A serine on one of the target's loops stands out at this site, because two neighbouring residues of the starting binder both hydrogen-bond to it. The target is a type I restriction modification DNA specificity domain-containing protein from Eubacteriales, and the binder is a 75-residue minibinder that meets it mainly through helix 3.

Target sequence: MKIGNASKINVYSGQIISRVEAKDEVGDNVLEERKVLIPKAISNGRVNHSDLGIVKLKKSVDAERITKKGDVVLKLSTPYDAAYIEEDDEGLVVPSFCCIIRIGKEAKINPEFLVAYLNTSYARELLKAKVAGSTMPMIKISDVKDFEVPDISITKQQTLGEAYSLSCHKQSVLKDLLLNEQKIIENVLMNTVKEALAND

Starting binder: MREKMTLEEVIKEFEQLAKIMRELGGDPEDFIKKYEYFLENIKNEDEKVEALIDLLDDIEMEIFDLLAEREEEEE

Modelled complex:
Amino acid sequence: MKIGNASKINVYSGQIISRVEAKDEVGDNVLEERKVLIPKAISNGRVNHSDLGIVKLKKSVDAERITKKGDVVLKLSTPYDAAYIEEDDEGLVVPSFCCIIRIGKEAKINPEFLVAYLNTSYARELLKAKVAGSTMPMIKISDVKDFEVPDISITKQQTLGEAYSLSCHKQSVLKDLLLNEQKIIENVLMNTVKEALAND
Amino acid sequence: MREKMTLEEVIKEFEQLAKIMRELGGDPEDFIKKYEYFLENIKNEDEKVEALIDLLDDIEMEIFDLLAEREEEEE
Repeated sequence: MKIGNASKINVYSGQIISRVEAKDEVGDNVLEERKVLIPKAISNGRVNHSDLGIVKLKKSVDAERITKKGDVVLKLSTPYDAAYIEEDDEGLVVPSFCCIIRIGKEAKINPEFLVAYLNTSYARELLKAKVAGSTMPMIKISDVKDFEVPDISITKQQTLGEAYSLSCHKQSVLKDLLLNEQKIIENVLMNTVKEALAND
Repeated sequence: MREKMTLEEVIKEFEQLAKIMRELGGDPEDFIKKYEYFLENIKNEDEKVEALIDLLDDIEMEIFDLLAEREEEEE
């Protein structure tokens, strides 16, 4: 099933940031500041809030380019990371390097399953192949709309999507635990080193 | 992904992105100045690679803005 042919699914291009960004150099007035998806914030099926950017806006951004719970965001360049938008991820500006796949309640594609599938090495190689031999090495919105999703029952998609999302959450927690352990031992070591240096 | 790039890979990718930007009618000069500054002035290789990866993200975002502008002109 092509994403673009699926009932109740819309694919939106991200915001051209240069059209809405306030720049100090030309004296633009800042209407508001908003968090923005930058490439590093999209990894492991999720949005990483500590990696979000901030954009100063001189005008508002349309709702199609602001994240809503249930959205799938997809990077349009390698490695084509996809992320599922949770309730806590709402309200982010989506730049033009991503597209937004907005999936209706009655759609035959489950959004969490779609993220799981897009993040497989199999799907990534299919996306990479679309630009092989192209003068444009980045995929386009039309390439996303033409992309085929496996014909799997919605019930099975829901089961696999939930399992994938749980796995991504577990991996995020384990990563944070690892980093915290590294910080703890480094702090202990440096306190000792600082004391030794001060006594000399 | 970012943690796995070598300095050589980052340099190659930046040069490719700068070339693409020129082909799209953009001007990569400010990005090239930052790139050269990071190469010459950041001594720690891990910090250098990280700064250059952030620069790759920045130029890529502008390239996509240029691509999106061209698509709207074709309508």

All structures and outcomes here are computed predictions, and none was measured in an experiment. Every swap is in the binder, and each mutant is compared with the reference, the best design so far.

## Mutant 1

Q: Binder Arg2 lies against the like-charged target Lys40, and Leu67, in helix 3, touches target Met138. How does a mutant with Arg2→Leu and Leu67→Phe compare with the reference?

A: It probably matches the reference, and neither swap is kept. Leu2 has no lasting contact, Phe67 still touches Met138, and binder Glu71 gains a salt bridge to target Lys140, with no evident net benefit.

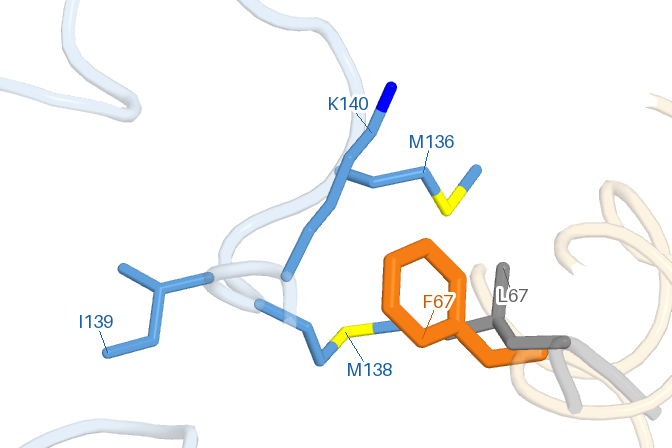
Leu67→Phe, with the old side chain in gray, the new one in orange, and target residues including Met138 and Lys140 in blue. In every panel, a dashed line is a polar contact in that particular model; a bond that most other predictions lack is treated as absent in the text.

## Mutant 2

Q: Binder Phe64, in helix 3, nestles among target Leu76, Ser77, Ser96, Phe97 and Met138, and its backbone hydrogen-bonds to Ser96. Does Phe64→Leu raise, lower or preserve binding?

A: It lowers predicted binding sharply, and the binder cannot be placed reliably. Leucine is hydrophobic too, so greasiness alone seems insufficient in this partly polar pocket.

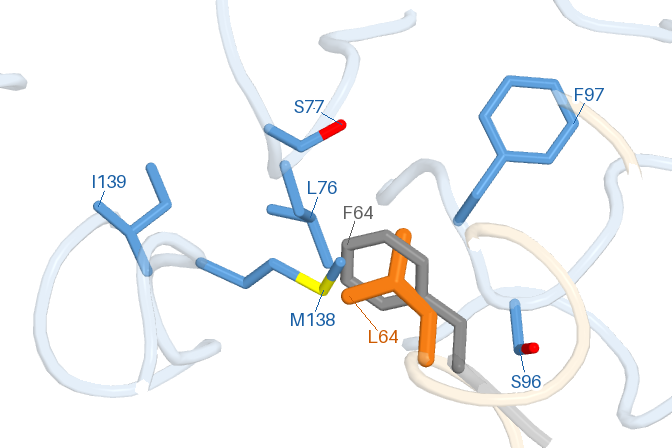
Phe64→Leu among target Leu76, Ser77, Ser96, Phe97 and Met138.

## Mutant 3

Q: Is Phe64→Ser, which removes the ring from that same pocket, likely to hurt the interaction?

A: No, the interaction probably stays the same, and the reference keeps Phe64. Ser64 no longer reaches target Leu76 or Ser77, but adds hydrogen bonds to target Ser96 and the Phe97 backbone. These may compensate for the lost packing.

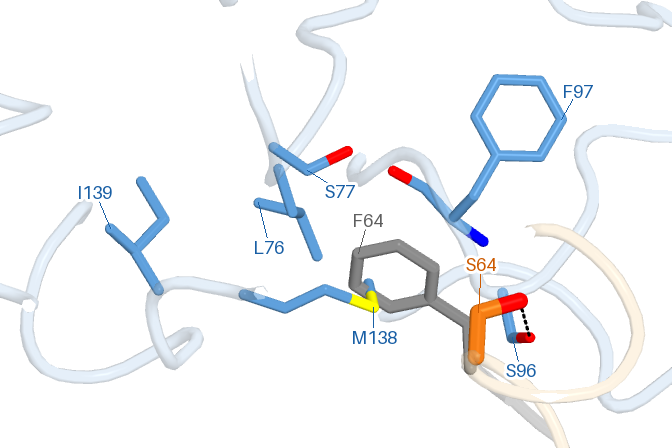
Phe64→Ser beside target Ser96, Phe97 and Met138.

## Mutant 4

Q: Binder Phe64 fills the pocket, while Glu72, late in helix 3, forms a salt bridge with target Arg19. What is the effect of Phe64→Val with Glu72→Asp?

A: Very unfavourable: predicted binding suffers greatly, and no dependable arrangement emerges. Valine, like leucine, offers neither a ring nor a polar group, and the shorter aspartate may struggle to reach Arg19. Either swap could be responsible.

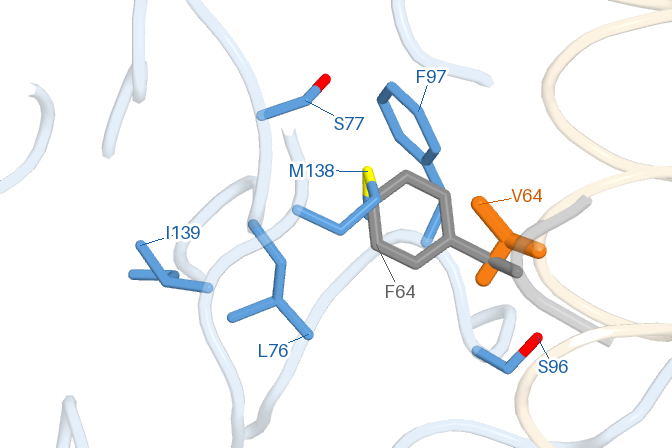
Phe64→Val among target Leu76, Ser77, Ser96 and Phe97.

## Mutant 5

Q: The ring of binder Phe64 touches target Ser77 but cannot hydrogen-bond to it. With Phe64→His, is binding increased, decreased or unchanged?

A: Essentially unchanged in the prediction, so the reference stands. His64 retains most of the packing and hydrogen-bonds to Ser77. A smaller polar ring appears to be a fair trade for phenylalanine.

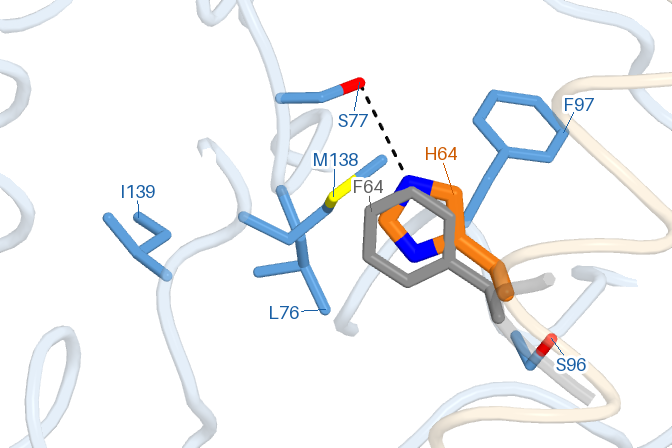
Phe64→His beside target Ser77, Ser96 and Phe97.

## Mutant 6

Q: Binder Glu9, in helix 1, has no lasting contact with the target. Does Glu9→Gln strengthen or weaken the complex?

A: It is predicted to do neither. Gln9 also stays clear of the target, so the lost charge is probably too remote to matter.

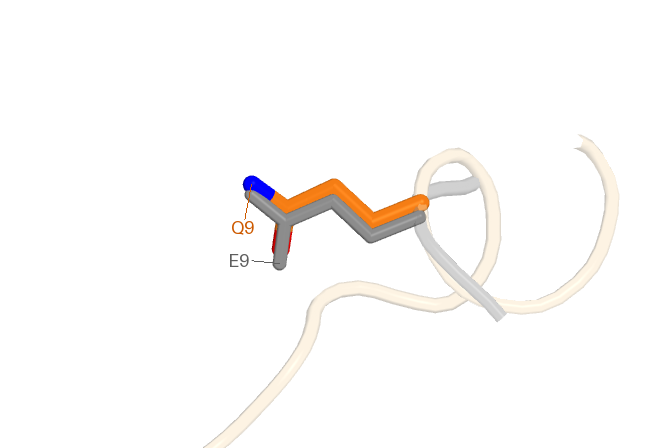
Glu9→Gln, with no target residue near enough to draw.

## Mutant 7

Q: In helix 3, binder Asp57 rests on target Pro39, and binder Ile63 on target Met138. How does the binder fare with Asp57→Thr and Ile63→Trp?

A: It probably underperforms the reference by a wide margin. The binder shifts: Thr57 meets target Ile38, Trp63 finds no stable partner, and binder Glu60 and Phe64 lose target Ser77 and Leu76, respectively. Tryptophan's bulk or the loss of an acid near target Lys40 could be the cause.

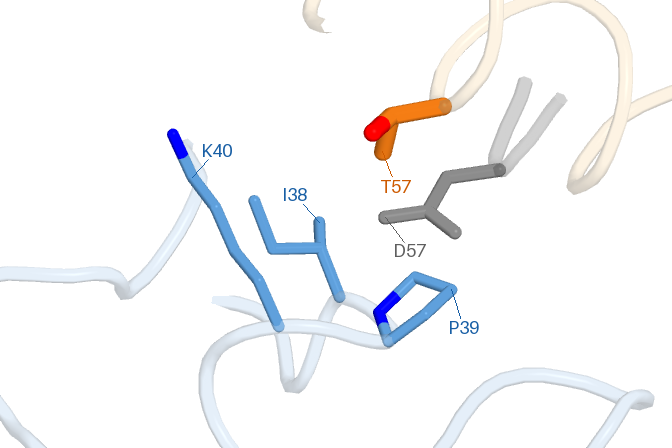
Asp57→Thr beside target Ile38, Pro39 and Lys40.

## Mutant 8

Q: Phe64→Tyr adds a hydroxyl to the ring lying among target Leu76, Ser77, Ser96, Phe97 and Met138. Does it raise, lower or preserve binding?

A: It lowers predicted binding. Tyr64 hydrogen-bonds to Ser77 but loses Leu76 and Ser96, including the backbone hydrogen bond. Histidine reaches Ser77 without those losses, which suggests that tyrosine is too long.

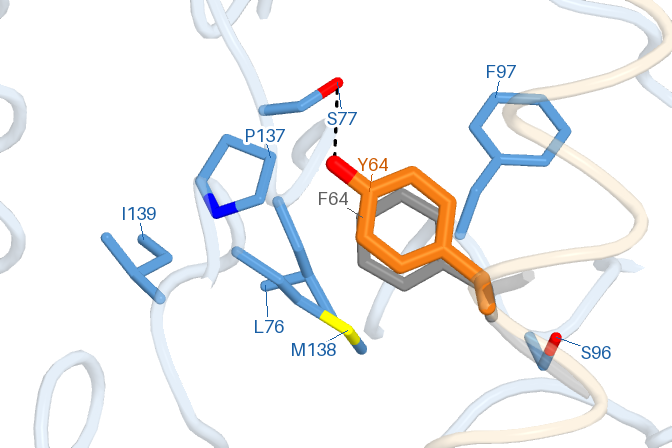
Phe64→Tyr among target Leu76, Ser77, Ser96, Phe97 and Met138.

## Mutant 9

Q: Binder Met1, in the opening loop, only grazes target Pro79. Is Met1→Ser likely to hurt the interaction?

A: No, the interaction probably stays as it is, and the starting design remains the reference. Ser1 grazes the same proline, so neither side chain seems to contribute much.

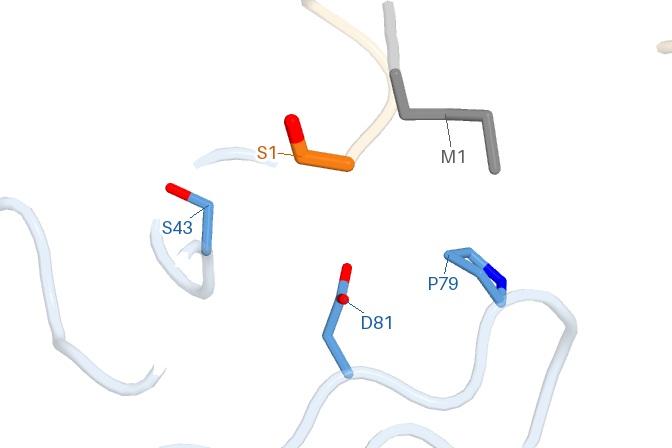
Met1→Ser near target Ser43, Pro79 and Asp81.

## Mutant 10

Q: Binder Met1 grazes target Pro79, Leu17 in helix 1 scarcely reaches target Met138, and Phe64 occupies the pocket. What is the combined effect of Met1→Ser, Leu17→Trp and Phe64→His?

A: Favourable: predicted binding improves, and all three swaps enter the reference. Trp17 lies against target Ser77, Pro137 and Met138, His64 hydrogen-bonds to Ser77, and Ser1 stays peripheral. Since the other two swaps are neutral alone, the broad tryptophan ring is the likeliest source of the gain, though it may depend on its companions.

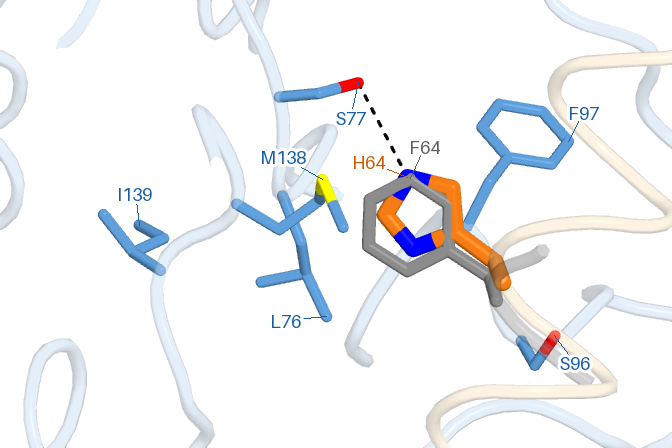
Phe64→His among target Leu76, Ser77, Ser96 and Met138.

## Mutant 11

Q: Binder Glu23, in helix 1, brushes target Thr135 and Met136, and Ala68, in helix 3, sits on target Ile16. With Glu23→Lys and Ala68→Gly, is binding increased, decreased or unchanged?

A: Decreased, by prediction. Lys23 leans on Met136, but Gly68 hardly reaches Ile16, and binder Trp17 loses target Pro137. Glycine removes a methyl group and tends to loosen helices, although the charge reversal could also contribute.

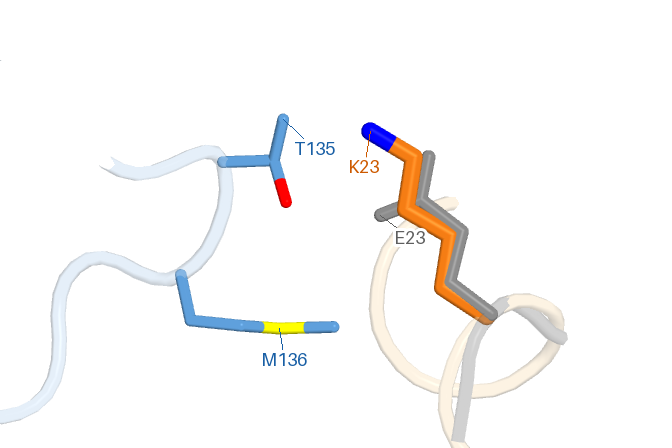
Glu23→Lys beside target Thr135 and Met136.

## Mutant 12

Q: Binder Ile20, in helix 1, contacts target Met136 and Pro137. Does Ile20→Val strengthen or weaken the complex?

A: It probably does neither, and Ile20 stays. Val20 touches target Met138 instead, apparently exchanging one hydrophobic foothold for another on the same loop.

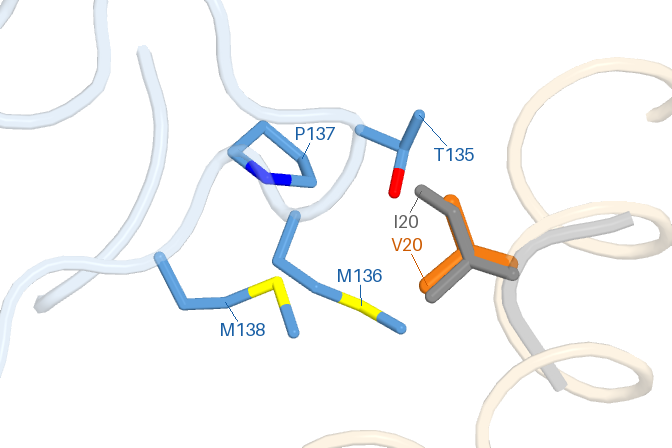
Ile20→Val beside target Met136, Pro137 and Met138.

## Mutant 13

Q: Binder Ser1 skims target Ser43 and Asp81, and binder Glu72 pairs with target Arg19. In helix 3, Asp65 touches target Ile16 and Ile17 and hydrogen-bonds to target Ser96 and the backbone of Ile17 and Ser18. How do Ser1→Thr, Asp65→Ala and Glu72→Arg affect the binder?

A: It probably falls far short of the reference, and no trustworthy placement is found. Alanine cannot make aspartate's side-chain hydrogen bonds, and Arg72 would face a like charge. Both are plausible causes, but no swap is isolated.

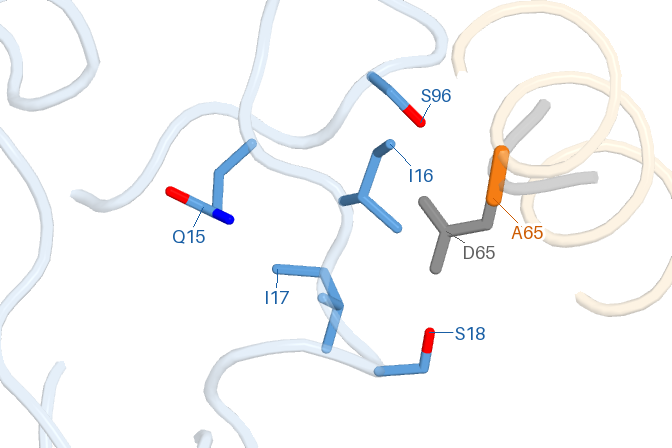
Asp65→Ala beside target Ile16, Ile17, Ser18 and Ser96.

## Mutant 14

Q: Binder Leu67 rests against target Met138. Does Leu67→Arg raise, lower or preserve binding?

A: It raises predicted binding, and this mutant becomes the reference. Arg67 keeps the Met138 contact and hydrogen-bonds to the backbone of target Ser96, while binder Ile63 also settles against Met138. Arginine's long stem probably stands in for leucine as its tip reaches a backbone carbonyl.

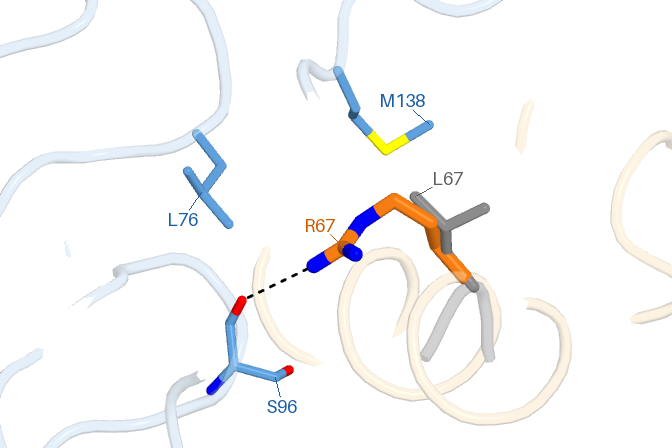
Leu67→Arg beside target Leu76, Ser96 and Met138.

## Mutant 15

Q: Binder Glu9 and Lys19, both in helix 1, lack persistent target contacts. Are Glu9→Gln and Lys19→Ser likely to hurt the interaction?

A: No, the interaction is expected to stay the same, and neither swap is kept. The new residues do not engage the target either, which probably explains the result.

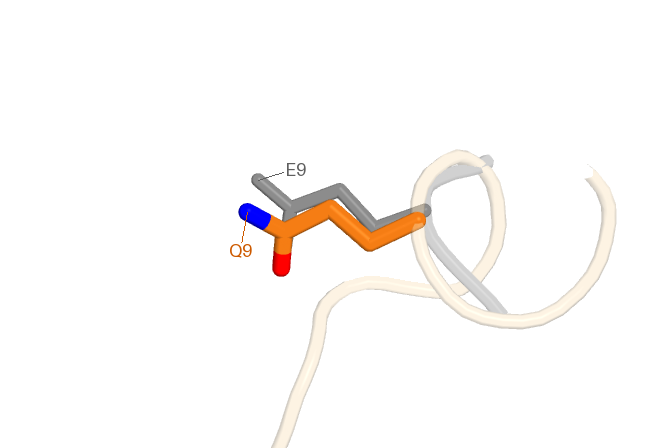
Glu9→Gln, with no target residue within drawing range.

## Mutant 16

Q: Binder Val49 lies in helix 3 without a regular partner on the target. What is the effect of Val49→Ile?

A: Neutral: predicted binding is about the same, and Val49 stays. Ile49 likewise makes no lasting contact, so its extra carbon seems to fall outside the interface.

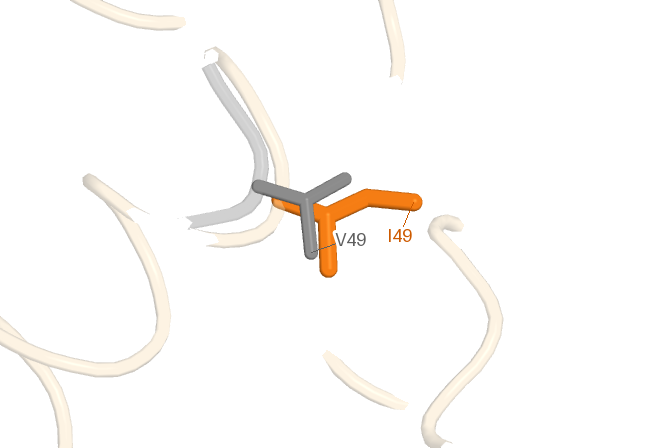
Val49→Ile, with no target residue close enough to show.

## Mutant 17

Q: With Arg67 now in place, binder Ile20 still touches target Met136 and Pro137. After Ile20→Val, is binding increased, decreased or unchanged?

A: Probably unchanged, so the reference stands. Val20 holds Pro137 but loses Met136, while binder Glu23 gains a hydrogen bond to target Thr135. These small changes may cancel.

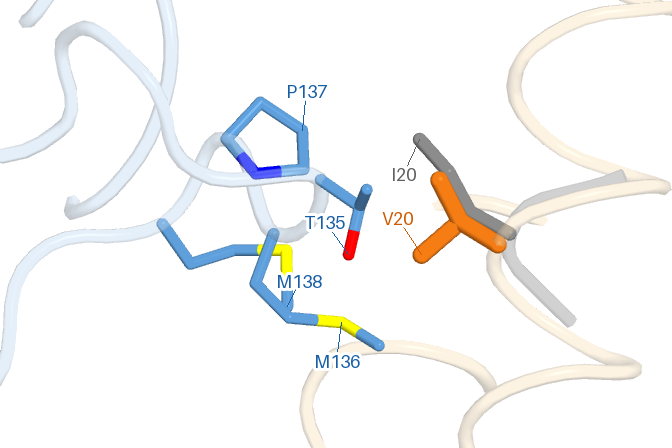
Ile20→Val near target Thr135, Met136 and Pro137.

## Mutant 18

Q: Binder Ile20 touches target Met136 and Pro137, and binder Ile63 touches target Met138. Does Ile20→Val with Ile63→Ala strengthen or weaken the complex?

A: It strengthens the modelled complex, and both swaps are kept. Val20 now spans Met136, Pro137 and Met138, Ala63 only brushes Met138, and binder Arg2 returns to target Lys40. Valine alone is neutral on this reference, so alanine makes the difference, at least alongside it. Trimming position 63 may let the target loop settle against helix 1.

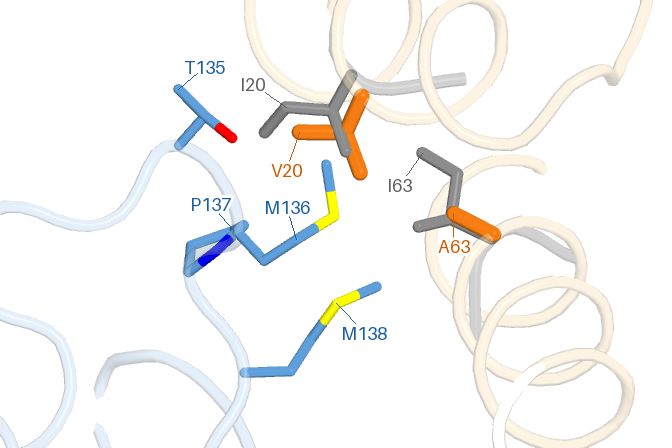
Ile20→Val and Ile63→Ala beside target Met136, Pro137 and Met138.

## What the target wants

Mutant 18 is the best design overall, with a confidently modelled interface and far better predicted binding than the start. It carries Met1→Ser, Leu17→Trp, Ile20→Val, Ile63→Ala, Phe64→His and Leu67→Arg.

Final binder: SREKMTLEEVIKEFEQWAKVMRELGGDPEDFIKKYEYFLENIKNEDEKVEALIDLLDDIEMEAHDLRAEREEEEE

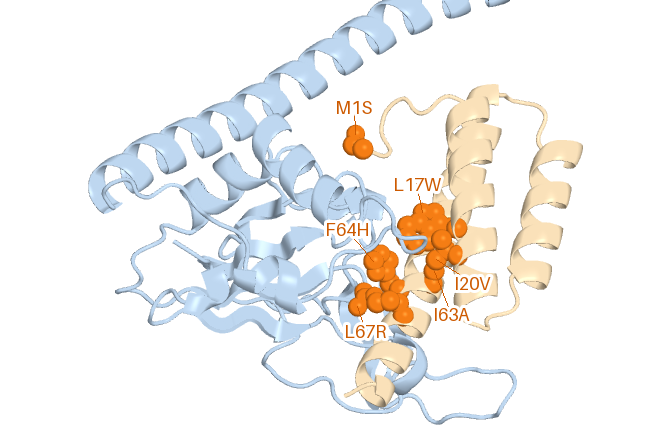
The final complex, with the target in pale blue, the binder in pale orange and side chains that differ from the start as orange spheres.

The predictions favour a helix 3 that combines packing with hydrogen bonds around target Ser96. Binder position 64 accepts histidine, phenylalanine or serine, and position 67 does better with arginine than leucine. Asp65 bonds to the target backbone, Ala68 covers target Ile16, and Glu69 and Glu72 pair with target Arg19, though none of these four is tested alone. Three further binder residues are supported by their contacts only: Met61 on target Ile38, Pro39, Pro95 and Phe97, and the acids Asp54 and Glu60 opposite target Lys40 and Lys75.

At the target's hydrophobic loop from Met136 to Met138, the predictions favour a large aromatic residue at binder position 17, with valine at 20 and a small residue at 63. They disfavour leucine or tyrosine at 64. On the weaker evidence of combined swaps, they also argue against valine at 64, tryptophan at 63, glycine at 68, lysine at 23, and changing the acids at 57, 65 and 72.